Researcher: The surface in question belongs to a LuxR family transcriptional regulator from Paracoccus, possibly a single domain of it. A nanobody covers a patch made of a short strand, nearby loops and parts of several helices.

The target sequence is MLEQLIPNFREVQDYLYSVGSTGWILGLNVDFINAEHLLNRFPESWNKIYVEHNYIFRDPIVAWASSREGALRWSEVPIDDIGGLFEAARAYGLTYGAVLAKKVNGRRSFLTVARNDRELTDAELATLNVKFSSWLDILYNFATLTPGELDVLKAQRDGMSYKEAARALGISPATVKVRLERSKTKLGAASATNAVAIAMARHYFD

The starting nanobody is DVQLQASGGGSVQAGGSLRLSCVASQNLSSGDVMGWYRQVPGSQRERVALIQDDLISYAGSVEGRFTISRDNAKNSIYLQMNNLKPEDSAVYYCRANVNGIYWGQGTQVTVSS

Backbone model:
Amino acid sequence: MLEQLIPNFREVQDYLYSVGSTGWILGLNVDFINAEHLLNRFPESWNKIYVEHNYIFRDPIVAWASSREGALRWSEVPIDDIGGLFEAARAYGLTYGAVLAKKVNGRRSFLTVARNDRELTDAELATLNVKFSSWLDILYNFATLTPGELDVLKAQRDGMSYKEAARALGISPATVKVRLERSKTKLGAASATNAVAIAMARHYFD
Amino acid sequence: DVQLQASGGGSVQAGGSLRLSCVASQNLSSGDVMGWYRQVPGSQRERVALIQDDLISYAGSVEGRFTISRDNAKNSIYLQMNNLKPEDSAVYYCRANVNGIYWGQGTQVTVSS
Repeated sequence: MLEQLIPNFREVQDYLYSVGSTGWILGLNVDFINAEHLLNRFPESWNKIYVEHNYIFRDPIVAWASSREGALRWSEVPIDDIGGLFEAARAYGLTYGAVLAKKVNGRRSFLTVARNDRELTDAELATLNVKFSSWLDILYNFATLTPGELDVLKAQRDGMSYKEAARALGISPATVKVRLERSKTKLGAASATNAVAIAMARHYFD
Repeated sequence: DVQLQASGGGSVQAGGSLRLSCVASQNLSSGDVMGWYRQVPGSQRERVALIQDDLISYAGSVEGRFTISRDNAKNSIYLQMNNLKPEDSAVYYCRANVNGIYWGQGTQVTVSS
């Protein structure tokens, strides 16, 4: 699923582990409770403790990322850790880290990385921010599909040929093809199948 | 590129006060993270204070003594340092995080006992 949305996602995961050797979390198009995509690569032992102690309600990183934008080391987040979350996390290898949050076309996303050995350097944080911004631009900074383009994508989702779609929509098969190509370009898709998958993932059919 | 110019350092007796200023070369949003760091020779820079919109955070060693503030009209942040101690002696740097991290050149604070 997400590999179809971000080019070279294997390389993306390798990079994230290089700056966050303990693990990382990527949340795409999130609100407090829900996410379009959530990849959690933190240690399962920590994730269990986090849930058991309801740390989500006391987590300065969550509080910051839900309402602010930027790229900060955990130690630089301007919200006090009154619940002692950072101290508890150290026992699980989450000693240092960074959080990034950004909103693109009304869609808020976040990334956090963790490591046990040292703080991220300024250069590492800047590079991480550029990459995160670039991934979000690919995913969410796109031209709006027209109603006609969306109708053609729906016909493809439903398995219609170009002729069947043309008849159903009252347009020529050539117009179906043009709208499909424009939709692929706008979504950054390599194929009609990929375009439909992207449109489904972004909830364009809902 | 953002240029940051820090000023207001100097020498003061323990218990005294100083006010640092940092002016940015271009408009910064209140949503950009700005702050003050300090460095003693041979050590890493350490966070002193950060500000983003209405969010403010201090290092524990300065909380209650230092106050960060922002003047959006002047594109500036300030650090009011009260009840200064010899251990506060350092070069103080302002920092902005605006599509990248930018540092001022620093201003020396020296607190004598």

How do they meet?

Modeller: Every pose and effect on binding described here is a structure prediction, with no laboratory test behind it. Numbering runs sequentially along each chain, without an antibody scheme. The binder's CDR2 faces the target's W64, R68, P78 and I79, while CDR1 touches the target's L72. CDR3 and nearby framework residues meet the target's A71, R73, S75, E76 and D122.

Researcher: What does the binder mutation L55K do?

Modeller: It brings a large predicted loss. In the parent sequence, L55 of CDR2 rests against the target's R68, P78 and I79. With lysine, the nanobody cannot be placed reliably. A plausible reading is that leucine suits the nonpolar proline, isoleucine and arginine stem, whereas lysine brings a positive charge close to R68.

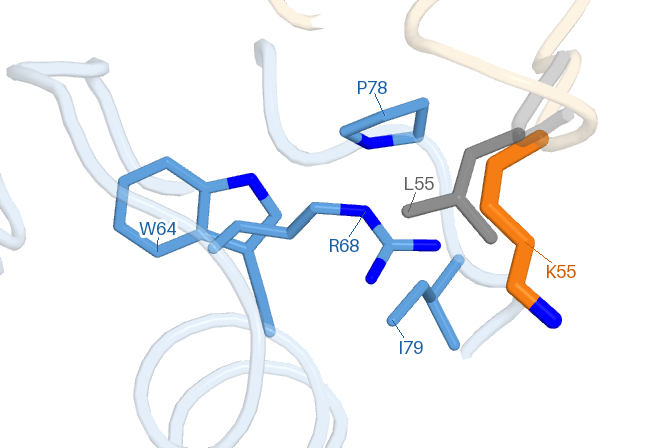
L55K is shown with the target's W64, R68, P78 and I79, with the old side chain gray, the new one orange and target residues blue. These views use one predicted model apiece and draw its polar contacts as dashes; the text counts only contacts that most of the models share.

Researcher: And L55R?

Modeller: The predicted effect is strongly negative, again with no dependable pose. Arginine offers a long stem, but like lysine it lacks leucine's compact, branched shape and ends in a charge. That probably makes it a poor partner for the target's R68, P78 and I79. The parent sequence keeps L55.

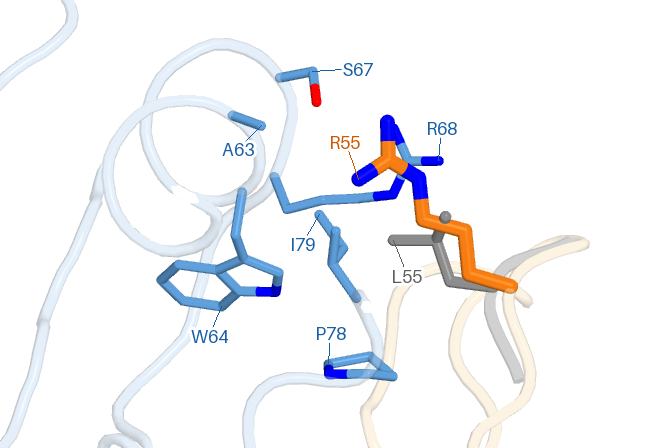
L55R is shown with the target's A63, W64, S67, R68, P78 and I79.

Researcher: What about Q52Y/L55T, both in CDR2?

Modeller: This variant gives a large predicted loss. The binder's Q52 normally hydrogen bonds to the target's W64 and the backbone of E69, and lies against R68. Tyrosine replaces that amide with a bulky ring, while threonine offers less nonpolar surface than L55. No trustworthy pose emerges, and either mutation could be responsible.

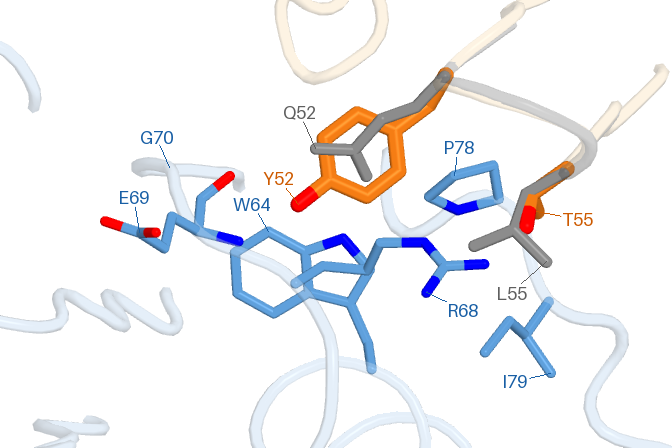
Q52Y/L55T is laid onto the earlier design's pose, with the target's W64, R68, E69, G70, P78 and I79.

Researcher: How does N97R in CDR3 fare?

Modeller: It yields a predicted gain and joins the parent sequence. Asparagine hydrogen bonds to the backbone of the target's A71. Arginine gives that up, but lies along the target's E76 and forms salt bridges with E76 and D122. Those acids seem to outweigh the like charge of the target's R73 nearby.

The surroundings shift as well. The binder's L50 reaches the target's P78, its S57 hydrogen bonds to D80, and its R95 settles against E76. Meanwhile, the hydrogen bonds from the binder's Y37, Q52 and W103 to the target's E76, E69 and D122, respectively, disappear.

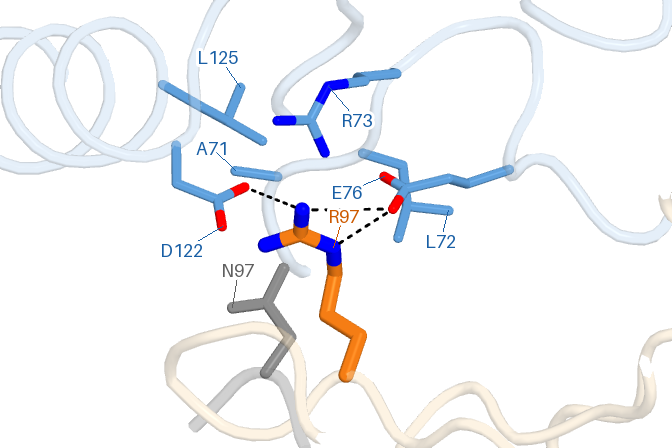
N97R is shown with the target's A71, L72, R73, E76, D122 and L125.

Researcher: From that parent sequence, what happens with L55Y/R97L?

Modeller: A large loss is predicted, and the binder's placement becomes uncertain. Leucine at 97 cannot form arginine's salt bridges with the target's E76 and D122, and tyrosine puts a larger ring where L55 meets R68, P78 and I79. Both ends of the interface change together, so their shares cannot be separated.

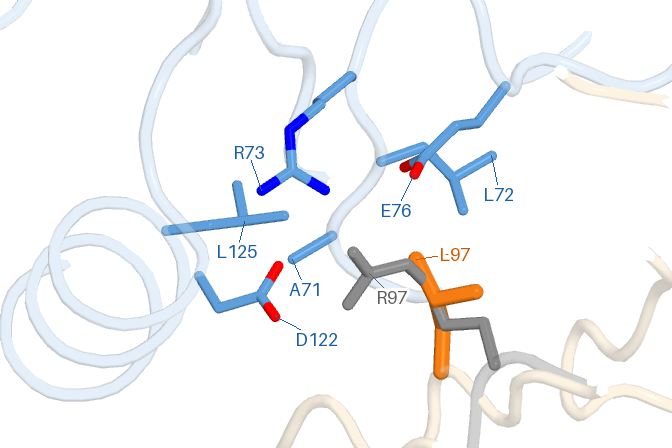
R97L is shown with the target's A71, L72, R73, E76, D122 and L125.

Researcher: What is the prediction for D32N/G100N?

Modeller: The predicted effect is positive, and both mutations are carried forward. The binder's position 32, in CDR1, has no lasting target contact as either residue. In CDR3, G100 has none either, and N100 only grazes the target's D122. The binder's R97 also comes to rest against the target's L72. These small changes do not really explain the gain. Removing a negative charge might help near an acidic surface, but neither mutation is tested alone.

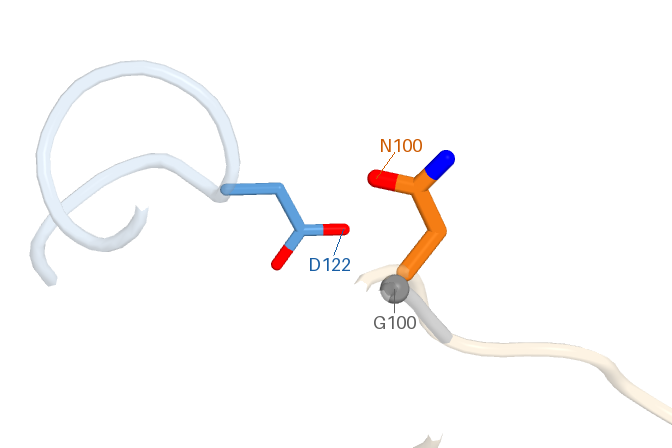
G100N is shown beside the target's D122.

Researcher: How about L55E?

Modeller: The result is a large predicted loss, with no well-defined binding pose. Glutamate could in principle pair with the target's R68, yet it fails as the positive residues do. Repulsion from R68 therefore cannot be the whole story at this position. More likely, the target's P78 and I79 need nonpolar cover, and a charge of either sign is costly there.

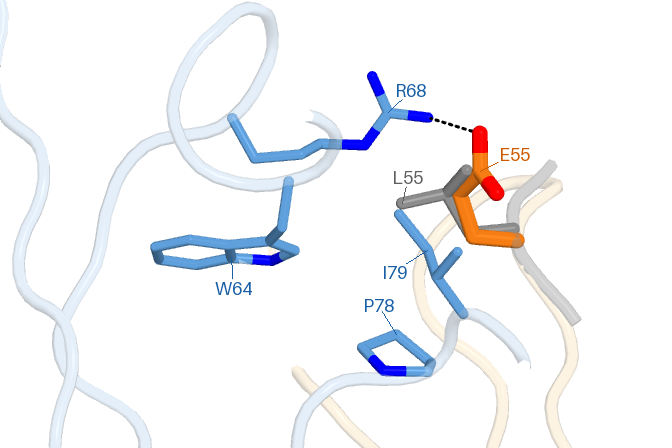
L55E is shown with the target's W64, R68, P78 and I79.

Researcher: What comes of Q52L/L55G?

Modeller: Its predicted effect is strongly negative. In the current parent sequence, Q52 hydrogen bonds to the target's W64 and leans on R68 and P78. Leucine cannot make that bond, and glycine removes the side chain at 55 altogether while loosening the backbone. The complex has no reliable arrangement. Since L55 changes too, this does not establish how much Q52 matters by itself.

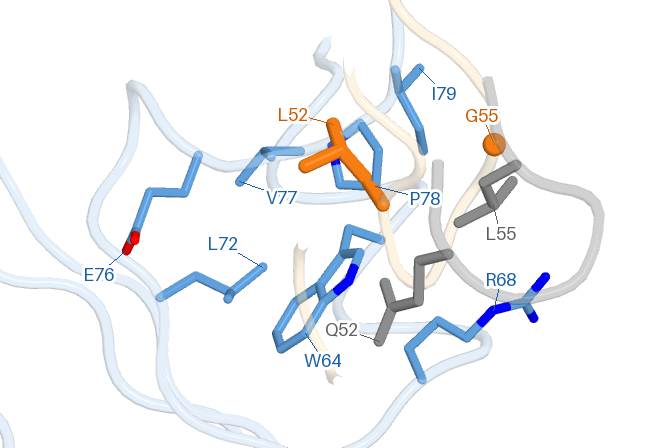
Q52L/L55G is laid onto the earlier design's pose, with the target's W64, R68, L72, E76, V77, P78 and I79.

Researcher: And V33T/I56V?

Modeller: That pair produces a large predicted loss. The binder's V33, in CDR1, sits against the target's L72, whereas threonine only brushes L72 and E76. In CDR2, I56 lightly touches the target's P78 and D80, and valine retains only the touch on P78. The salt bridge between the binder's D53 and the target's R68 also goes. Exchanging a methyl for a hydroxyl beside a leucine could weaken nonpolar contact, though the pair leaves the cause open.

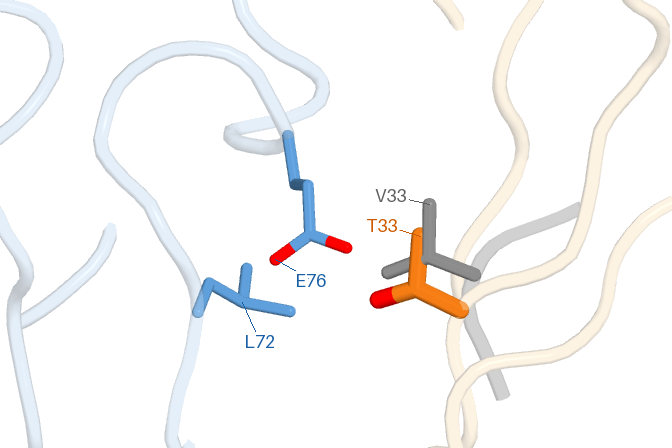
V33T is shown with the target's L72 and E76.

Researcher: Where does L50F/D53G come out?

Modeller: It comes out as a large predicted loss. At the start of CDR2, phenylalanine contacts the target's E76 and P78 just as leucine does. Glycine at 53, however, gives up the salt bridge to the target's R68 and makes no steady contact in its place. That missing charge pair is the visible difference, but the bigger ring may also fit less well.

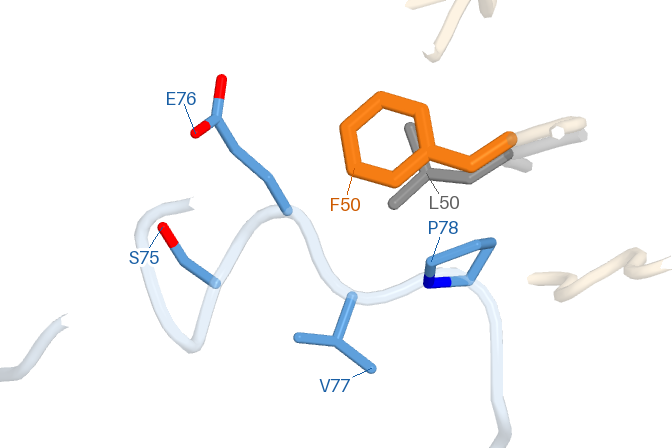
L50F is shown with the target's S75, E76, V77 and P78.

Researcher: What about L50F/D54H?

Modeller: Here too the predicted loss is large, and this time the pose is unresolved. The binder's D54 also forms a salt bridge with the target's R68, which histidine cannot reproduce. Both variants containing F50 remove an acid facing R68, so the cost could lie with the acids, the phenylalanine or both.

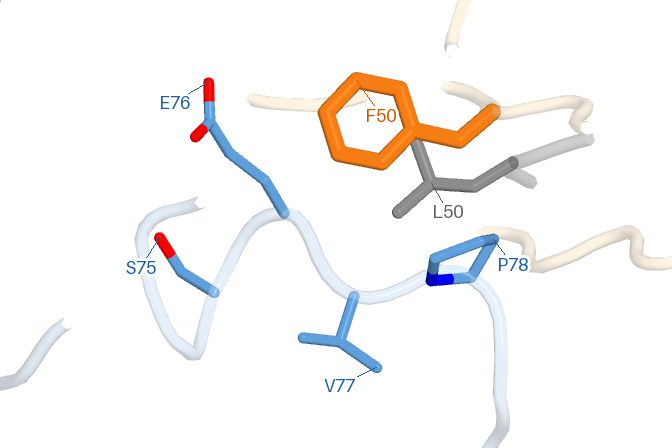
L50F, from L50F/D54H, is shown with the target's S75, E76, V77 and P78.

Researcher: What does L55Y/I56T give?

Modeller: It gives a predicted loss, though a milder one than the other variants at 55. Tyrosine keeps leucine's contacts with the target's R68, P78 and I79, reaches W64 and hydrogen bonds to S67. T56 skims P78, I79 and D80. The binder's D53 moves against R68, while its R97 leaves L72. A ring can apparently cover this nonpolar patch, but the added contacts bring no advantage, and they do not explain the loss.

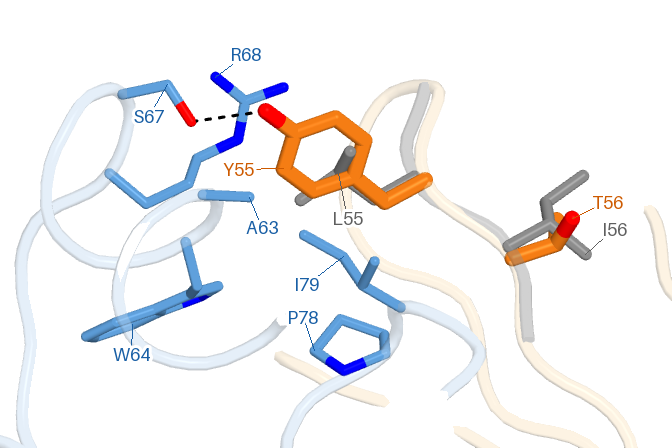
L55Y/I56T is shown with the target's A63, W64, S67, R68, P78 and I79.

Researcher: How does D53E/D54L compare with the parent sequence?

Modeller: The predicted effect is negative. Glutamate at 53 preserves the salt bridge to the target's R68 and also lies against it. Leucine at 54 loses its predecessor's salt bridge and finds no steady partner, and the binder's R97 again leaves the target's L72. This is consistent with R68 preferring acids at both positions, although the longer E53 could contribute to the loss.

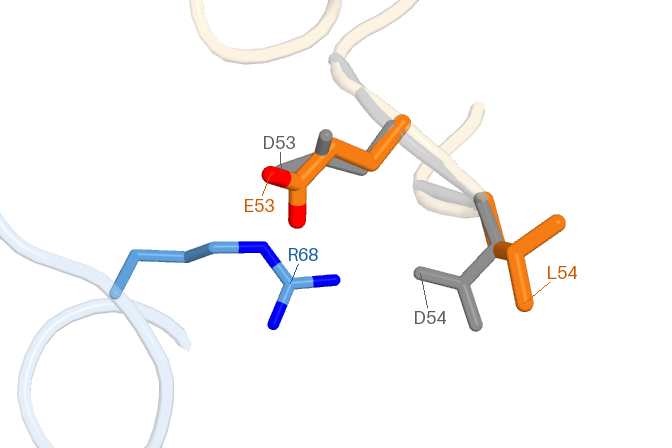
D53E/D54L is shown with the target's R68.

Researcher: What happens with I56T/I101T?

Modeller: There is a large predicted gain, and both mutations enter the parent sequence. In CDR3, I101 merely rests against the target's D122, whereas T101 hydrogen bonds to it through both side chain and backbone. Position 56 stays peripheral, with its light touch moving from the target's P78 and D80 to P78 and I79.

The binder's R97 gives up L72 and its salt bridge with D122, but stays against E76 and gains a hydrogen bond to the backbone of A71. A hydroxyl suits a carboxylate better than a hydrocarbon does, which makes T101 the likelier source of the gain, though no variant isolates it.

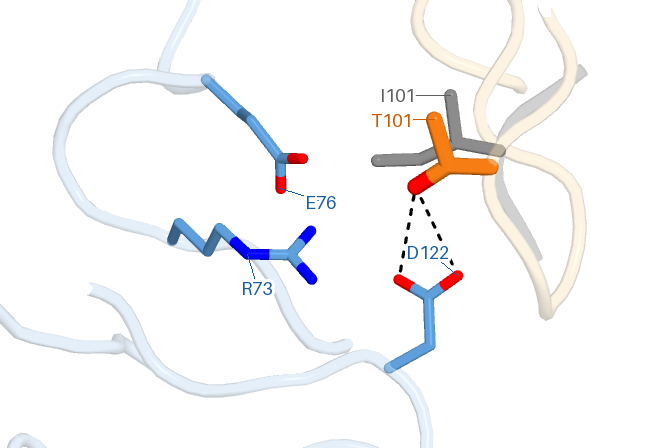
I101T is shown with the target's R73, E76 and D122.

Researcher: And T56N on that background?

Modeller: The predicted effect is neutral, so the parent sequence keeps T56. Threonine's glancing contacts with the target's P78 and I79 give way to a hydrogen bond between the backbones of N56 and P78. The binder's S57 loses its hydrogen bond to the target's D80, and the exchange may roughly cancel out.

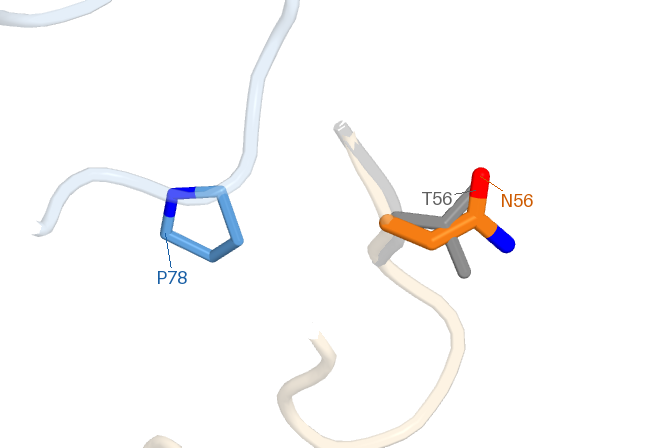
T56N is shown with the target's P78.

Researcher: Which design is best overall?

Modeller: The one carrying D32N/I56T/N97R/G100N/I101T, which shows a large predicted gain over the start and a confidently modelled interface.

Its sequence is DVQLQASGGGSVQAGGSLRLSCVASQNLSSGNVMGWYRQVPGSQRERVALIQDDLTSYAGSVEGRFTISRDNAKNSIYLQMNNLKPEDSAVYYCRARVNNTYWGQGTQVTVSS

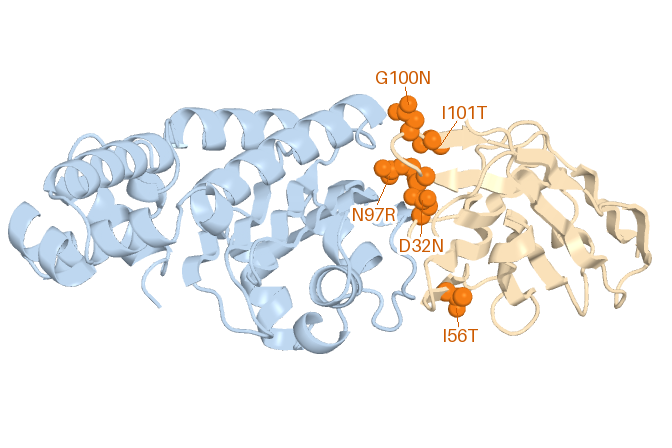
The whole final complex is shown with the target pale blue, the binder pale orange and the side chains that differ from the start as orange spheres.

Researcher: What does this target want from a binder?

Modeller: The predictions favor leucine at binder position 55, covering the target's R68, P78 and I79. Around the target's E76 they favor arginine at 97, alongside the unchanged R95, even with R73 close by. At 101, a small hydrogen bond donor appears to suit the target's D122. The binder's S57 and the backbone of Y58 bond to the target's D80, while position 56 accepts threonine or asparagine.

On the weaker evidence of paired mutations, they also favor keeping the binder's acids at 53 and 54 facing R68, Q52 bonded to W64, V33 against L72, and L50 against E76 and P78. The clearest thing to avoid is a charge of either sign at 55. Variants that shrink or enlarge that leucine, remove an acid beside R68, or make position 97 nonpolar also bring predicted losses.